# A nanobody against a DoxX family protein

The target, a DoxX family protein from Actinomycetes, possibly a single domain: MSGARGDRSVLGTAGRAVLRTAARGLTGWLFVEAGYAVVKEPGGRVDLAAGTLGTLRKVVPLPADDEALVKANGAAQLVAGATLALGILPRTSAAVLAASLLPTSVAGHPYWRIDDPAKRAAQKLQFQKNMAMLGGLLFAVIE

The starting nanobody: DVQLQASGGGSVQAGGSLRLSCVASQNLTAFLAFGWYRQVPGSQRERVALIQDRGIIYAGSVEGRFTISRDNAKNSIYLQMNNLKPEDSAVYYCRASNDGLYWGQGTQVTVSS

The predicted pose of the binder on its target:
């Protein structure tokens, strides 16, 4: 299997750099906008998070203020999204985003608990999109 | 232009019961969660009860005494308040949420000793 990785490369060094920059920019852009929106006005996300945060408090000592925790998670996404887009500590940035995205998806899109078929399908799609994004973030972590 | 109309407040003696109602201008399926909050003058609003598809959460001070429910056919959210105590006296607000938060007008609950 020697040279198989190099032999399968379709792109040169410049092409890889362009795609890496684009991937970081596109991914970072999403989290910057999403994180900013949460910090500015968390809205119903506080309600969506209430059950998950209650469960987490059984294992980890978290403050009782659900709104503050939701805003802190949004701030983490905002900052890590920006640093990822700028290429500053991109592996660490991606890891922070991945660690934030998984519990955010469970709290926000628990489609397995929804009985209404139409609501379940919509939430399942959102959860699946987030899991695809998580996969992309994990690739960024191991790069 | 979401509107929530809360009603059912009033005065009762300690140990009494009241039922609050909140009628939404839209189908309840447009929202992810509904809640009842209360506020005493000079304090922030506190969450009393929250109902979502995934379950119901109560404040510890009201658990076992208050029951939140929803009726999608009537576009209504209810708070049944039993065994009321003077410390339950407050202005009660209903709230619906999705990406945003939507508050109803307050309804006064007064519990006398």
């Amino acid at each position: 299997m020697s040279g198989a990785r190099g032999d399968r490369s379709v792109l040169g060094t410049a092409g890889r750099a362009v795609l890496r920059t684009a991937a970081r920019g596109l991914t970072g852009w999403l989290f910057v906008e999403a994180g900013y929106a949460v910090v500015k006005e968390p809205g119903g996300r506080v309600d969506l998070a209430a059950g998950t945060l209650g469960t987490l408090r059984k294992v980890v000592p978290l403050p009782a203020d659900d709104e503050a925790l939701v805003k802190a998670n949004g701030a983490a996404q905002l900052v890590a999204g920006a640093t990822l887009a700028l290429g500053i500590l991109p592996r660490t940035s991606a890891a922070v985003l991945a660690a934030s995205l998984l519990p955010t998806s469970v709290a926000g899109h628990p489609y397995w608990r929804i009985d209404d078929p139409a609501k379940r399908a919509a939430q399942k799609l959102q959860f699946q999109k987030n899991m695809a994004m998580l996969g992309g973030l994990l690739f960024a972590v191991i790069e | 232009d979401v509107q929530l109309q809360a009603s059912g407040g009033g005065s009762v003696q300690a140990g009494g019961s009241l039922r609050l109602s909140c009628v939404a201008s839209q189908n309840l399926t447009a929202f992810l969660a509904f809640g009842w909050y209360r506020q005493v003058p000079g304090s922030q609003r506190e969450r009393v009860a929250l109902i979502q598809d995934r379950g119901i959460i109560y404040a510890g001070s009201v658990e076992g005494r208050f029951t939140i429910s929803r009726d999608n056919a009537k576009n209504s959210i209810y708070l049944q308040m039993n065994n009321l105590k003077p410390e339950d006296s407050a202005v009660y607000y209903c709230r619906a949420s999705n990406d945003g938060l939507y508050w109803g007008q307050g309804t006064q609950v007064t519990v006398s000793s």

The modelled site ran from the target's Gly43 to Asp66 and took in a second stretch between Ala107 and Lys119. The nanobody approached with all three binding loops, CDR1 to CDR3, and part of its framework. Residues are numbered sequentially, without an antibody scheme.

None of these binders was made or assayed, so every structure and outcome is a prediction. Each mutant was compared with the parent sequence, meaning the best design up to that point.

## F31M and A33L

With F31M and A33L, the predicted interaction was strongly disfavoured. In CDR1, Phe31 had grazed target Lys119 and Ala33 had rested against target Asp47. The mutant had no reliable binding arrangement. Leucine may have crowded the aspartate, but the two changes could not be separated.

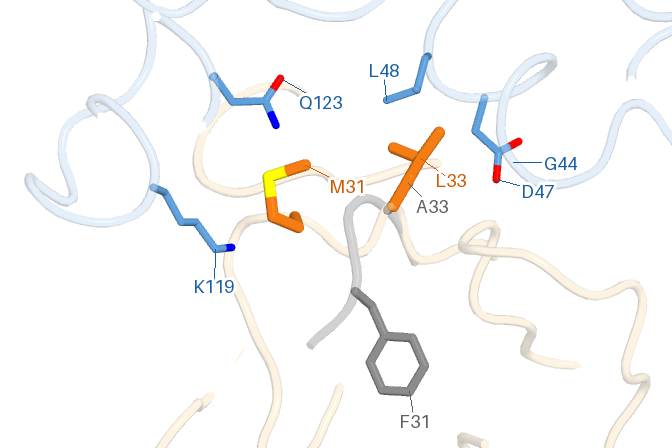
F31M and A33L laid onto the earlier pose near target Asp47 and Lys119, with old side chains gray, new ones orange and target residues blue. Throughout, dashed lines are the polar contacts of just the one model drawn; the text counts only contacts that most of the models share.

## D53N, R95K and D99Y

The model gave impaired binding for D53N, R95K and D99Y. The binder's Asp53 and Arg95 had formed salt bridges with target Lys119 and Asp47, respectively, while Asp99 skimmed target Gly43 and Gly44. Asparagine removes a charge, and lysine lacks arginine's broad hydrogen-bonding head. Either might explain why no convincing complex emerged, as might the tyrosine.

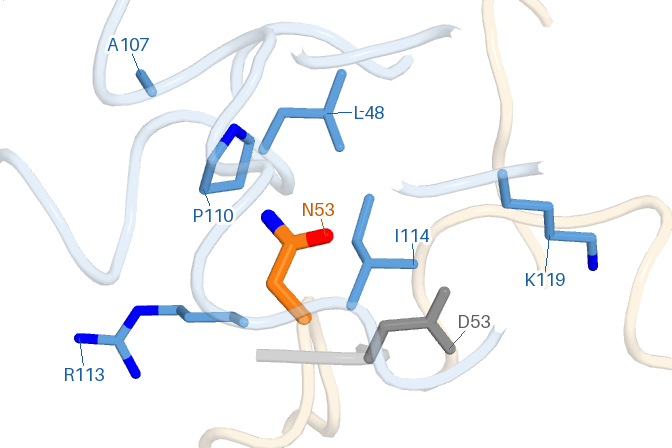
D53N with target Arg113, Ile114 and Lys119.

## T29N and L101G

Set against the parent sequence, T29N with L101G was predicted to bind better. Thr29 had only brushed target Lys119, whereas Asn29 lay against target Asp116. In CDR3, glycine replaced a leucine that had pressed on target Gly43.

Removing that bulk may have let the loop settle, since Arg95 gained a hydrogen bond to the Gly43 backbone and Ser97 met target Gly44. Both changes were carried forward.

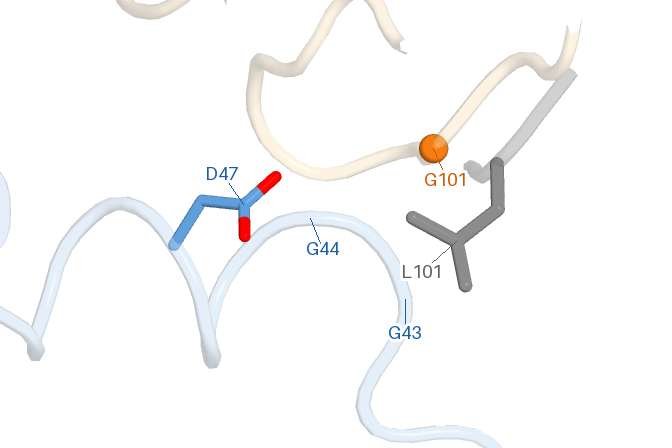
L101G beside target Gly43, Gly44 and Asp47.

## N29T, F34L and G100R

For N29T, F34L and G100R, predicted binding held about steady. The restored Thr29 exchanged contact with target Asp116 for a backbone hydrogen bond to target Lys119. Position 34 stayed out of steady contact, and Arg100, like the glycine, only grazed target Gly44. Gains and losses elsewhere apparently balanced, and the parent sequence stayed.

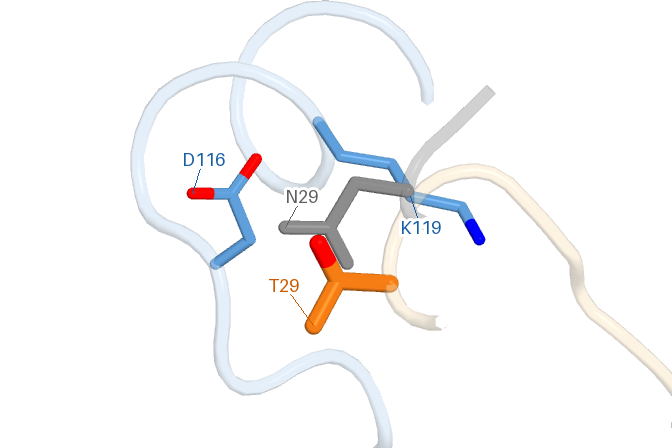
N29T near target Asp116 and Lys119.

## L32S, R95T and N98L

Under L32S, R95T and N98L, the modelled interaction was heavily disfavoured, with no dependable placement. Leu32 had packed against target Leu48 and Gln123, Arg95 had held target Gly43 and Asp47, and Asn98 had made only glancing contacts. Serine offers little hydrophobic surface and threonine cannot form a salt bridge, so two supports probably went together.

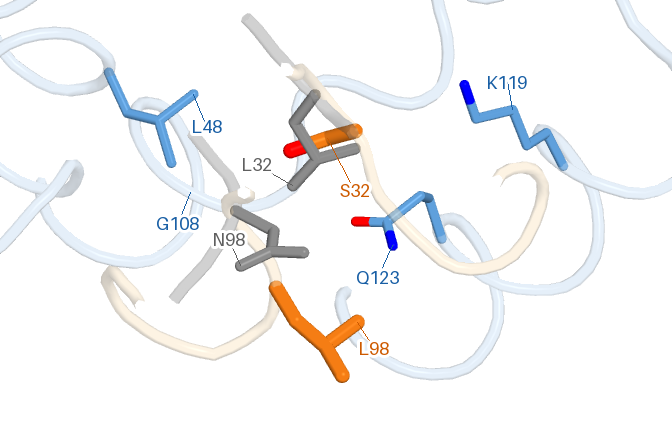
L32S and N98L with target Leu48, Lys119 and Gln123.

## F31R and R95I

Predicted binding was greatly impaired by F31R and R95I, and the complex could not be modelled with confidence. Phe31 had hydrogen-bonded through its backbone to target Lys119, so arginine there risked charge repulsion. Isoleucine at 95 could supply neither the bond to target Gly43 nor the bridge to target Asp47.

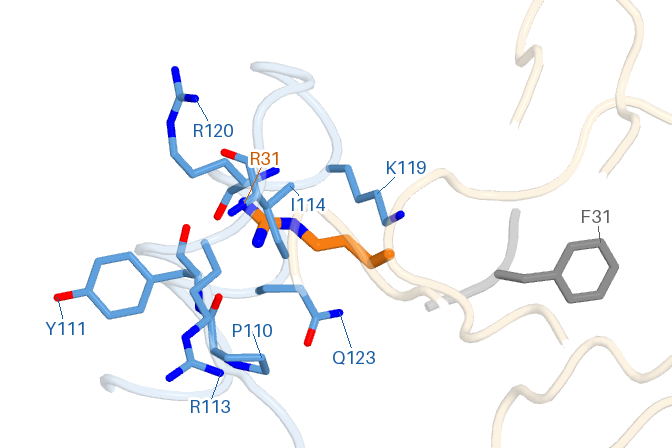
F31R laid onto the earlier pose near target Arg113, Lys119 and Arg120.

## G100D

Compared with the parent sequence, G100D was computed to be better. Asp100 only skimmed target Gly43 and Gly44, much as the glycine had skimmed Gly44, but neighbouring Asp99 now packed against target Arg45. Perhaps the change adjusted the shape of CDR3, since its own contacts explained little. It was carried forward.

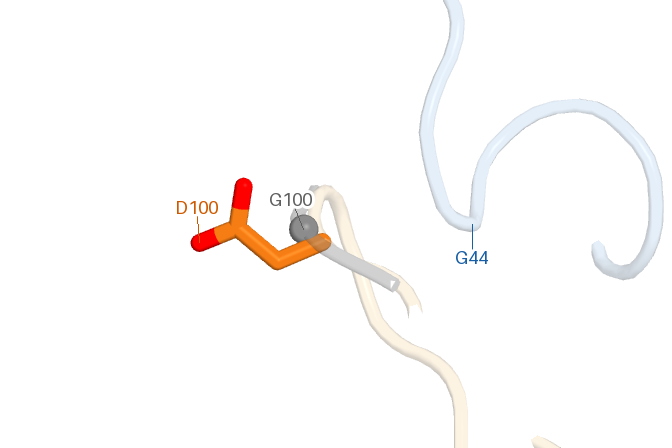
G100D beside target Gly44.

## D53W

With D53W, predicted binding deteriorated. In CDR2, Asp53 had bridged to target Lys119, hydrogen-bonded to the target's Asp115 backbone and touched its Ile114. Tryptophan instead lay against target Val106, Pro110, Trp112 and Arg113, with a backbone hydrogen bond to the last, while CDR1 lost its hold on Asp116, Lys119 and Gln123.

The large ring found plenty to touch, but that apparently could not replace a well-placed charge.

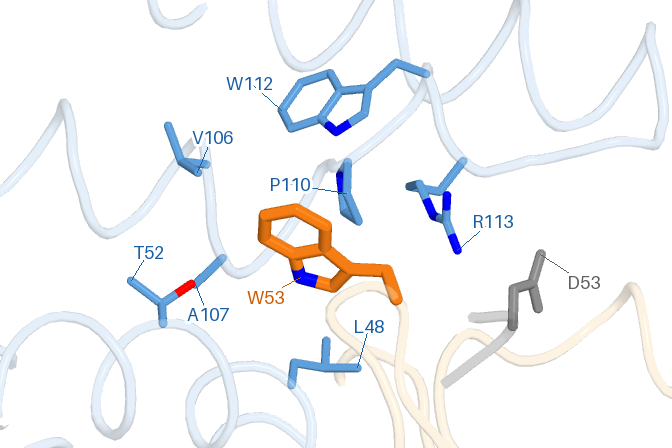
D53W near target Val106, Pro110, Trp112 and Arg113, with the old binder laid onto the new pose.

## S97Y, D99N and G101R

The combination of S97Y, D99N and G101R was predicted to disfavour the interaction severely, leaving no credible complex. Ser97 had hydrogen-bonded to target Asp47, Asp99 had met target Gly44 and Arg45, and Gly101 had lightly touched target Gly43 and Gly44. Two large side chains may have overfilled this close approach, although the lost negative charge could also have mattered.

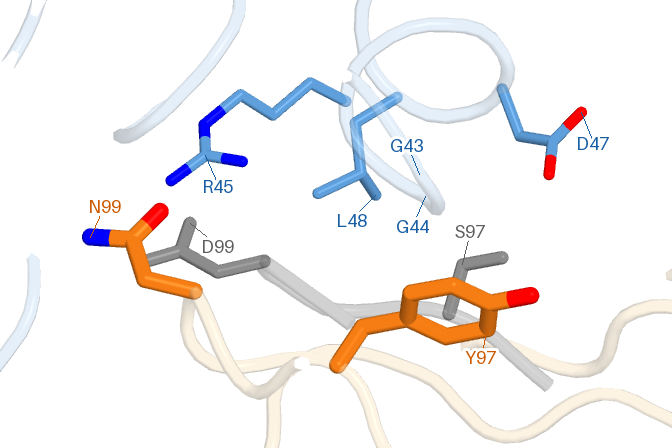
S97Y and D99N with target Gly44, Arg45 and Asp47.

## L50H, D53Q and R95H

The model returned much poorer binding for L50H, D53Q and R95H, without a trustworthy arrangement. Leu50 had packed on target Asp47, and Asp53 and Arg95 had bridged to target Lys119 and Asp47. Glutamine is neutral and histidine mostly so, which probably cost both bridges.

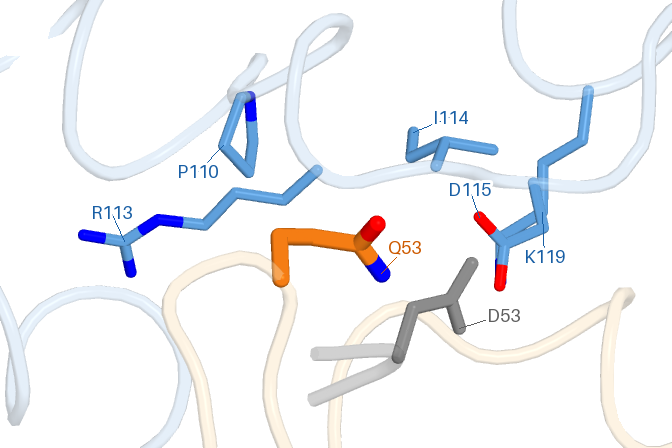
D53Q laid onto the earlier pose near target Ile114, Asp115 and Lys119.

## F34L, G55L and I57L

Relative to the parent sequence, F34L, G55L and I57L together were predicted to be better. Leu34 remained without steady contact, and Leu57 kept the isoleucine's packing on target Ala50. Where Gly55 had made no lasting contact, Leu55 reached target Arg113, as did Asp53.

Arginine's hydrocarbon stem can support a leucine, which makes position 55 a plausible contributor, though it was never changed alone. All three changes were carried forward.

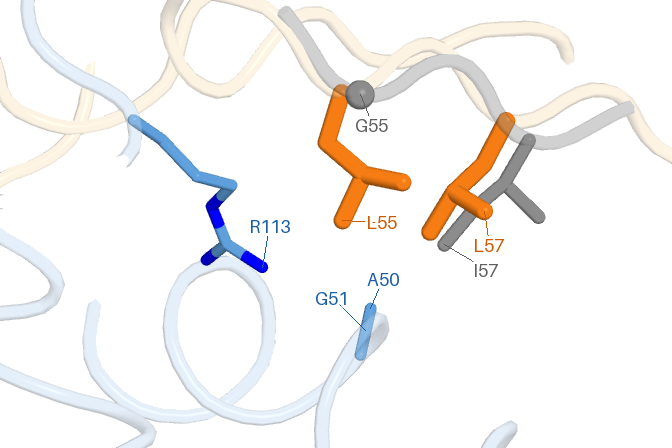
I57L and G55L with target Ala50, Gly51 and Arg113.

## L32Y and D99Y

For L32Y and D99Y, the expectation was weaker binding. Tyr32 kept the leucine's contact with target Leu48, reached target Lys119, and now hydrogen-bonded to target Gln123. Tyr99 kept the aspartate's contacts with target Gly44 and Arg45 and added Leu48.

However, Asn29 no longer packed on target Asp116 and Lys119. The rings may have displaced CDR1, and position 99 had also lost its charge beside Arg45.

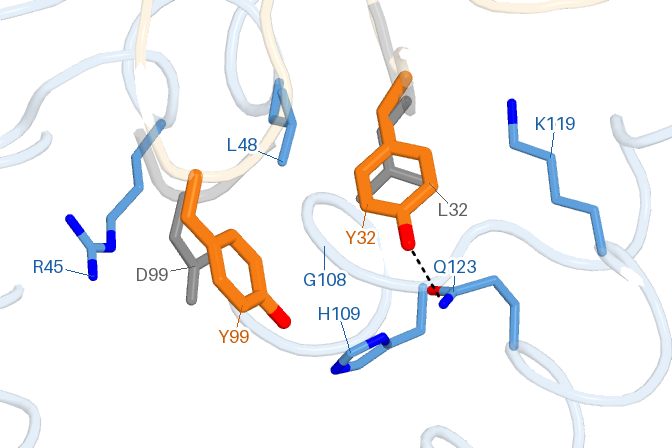
D99Y and L32Y with target Arg45, Leu48, Lys119 and Gln123.

## G101D

Under G101D alone, the predicted interaction was sharply disfavoured. Aspartate pressed against target Gly43, which the glycine had merely brushed. Asn29 lost its packing, and the binder's Arg47 lost a hydrogen bond to the target's Val46 backbone. Together with the leucine and arginine seen here earlier, this suggested that a side chain at 101 hindered the fit.

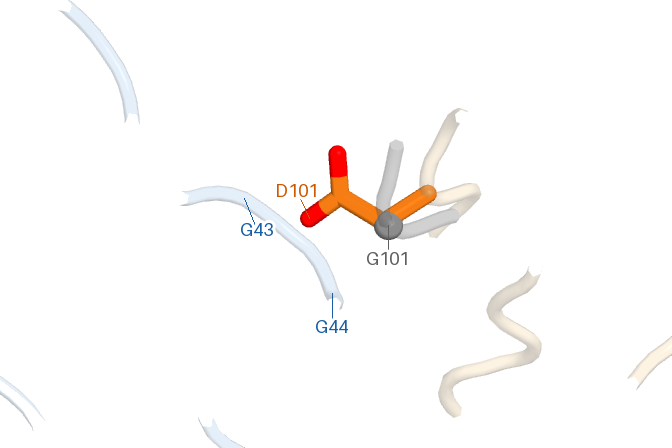
G101D beside target Gly43 and Gly44.

## S97A and D99L

Modelled binding was impaired by S97A and D99L. Ala97 still packed on target Gly44 and Asp47 but lacked the hydroxyl that had bonded to Asp47. Leu99 kept the contacts with target Gly44 and Arg45, without a charge. The binder's Arg47 also lost its salt bridge to target Asp47, so the likely cost lay in polar interactions.

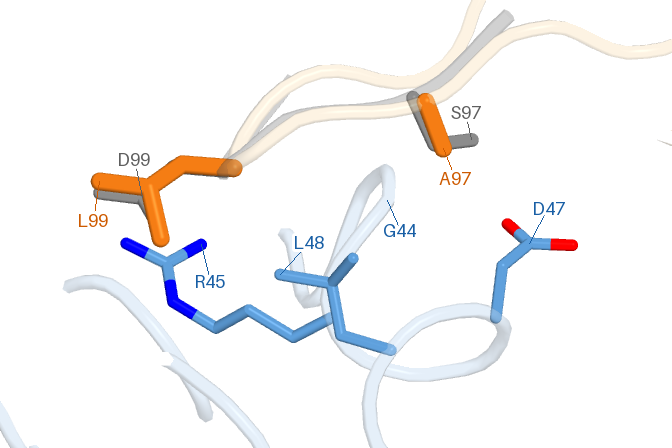
D99L and S97A with target Gly44, Arg45 and Asp47.

## A33N and Q52V

Against the parent sequence, A33N with Q52V was predicted to be far worse, and no reliable complex formed. Ala33 had sat just at the edge of target Asp47 and Leu48, perhaps leaving little room for asparagine. Gln52 had packed on Leu48 and hydrogen-bonded to its backbone, a bond that valine's side chain cannot make.

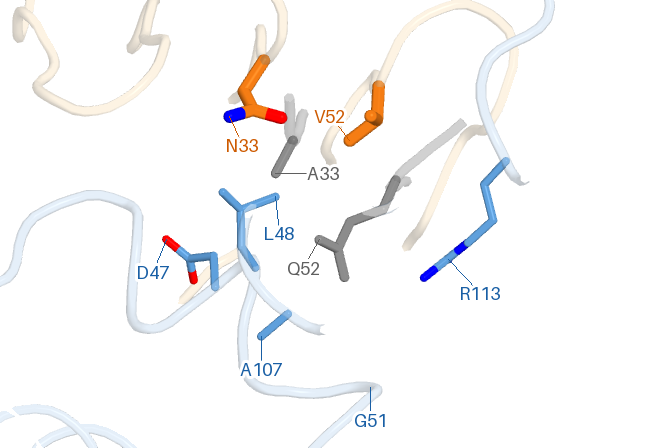
Q52V and A33N with target Asp47, Leu48 and Gly51.

## What the predictions favoured

The best design overall: DVQLQASGGGSVQAGGSLRLSCVASQNLNAFLALGWYRQVPGSQRERVALIQDRLILYAGSVEGRFTISRDNAKNSIYLQMNNLKPEDSAVYYCRASNDDGYWGQGTQVTVSS

It carried T29N, F34L, G55L, I57L, G100D and L101G. Its interface was modelled with confidence, and it was predicted to bind far better than the starting nanobody.

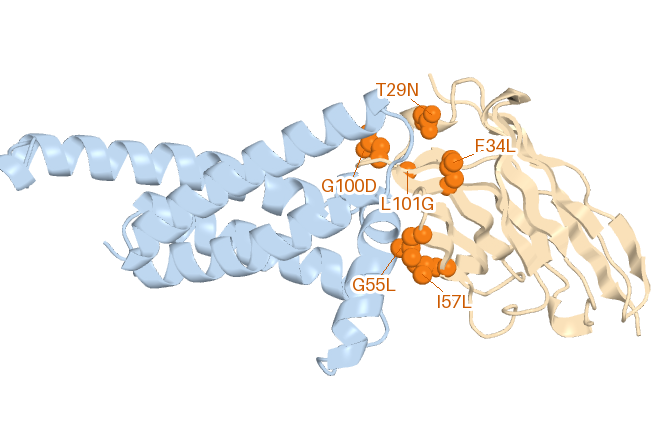
The final complex, with the target pale blue, the binder pale orange and side chains that differ from the start as orange spheres.

The predictions favoured surrounding target Asp47 with positive charges and hydrogen-bond donors, here the binder's Arg47, Arg95, Tyr37 and Ser97. Every mutant that replaced Arg95 fared worse, though always alongside other changes. On the second stretch, they favoured the binder's acidic Asp53 opposite target Lys119 and its basic Arg54 opposite target Asp115.

Moderate-sized side chains supplied the packing, with Leu32 and the hydrogen-bonding Gln52 on target Leu48, Leu55 on target Arg113, and Leu57 on target Ala50. Along the target's Gly43 to Arg45, the preferred CDR3 had aspartates at 99 and 100 and glycine at 101.

The predictions argued against a side chain at 101 and a bulky ring at 53 and, less directly, against enlarging Ala33 or Ser97. Throughout, they favoured keeping the charge pairs and hydrogen bonds over trading them for extra contact.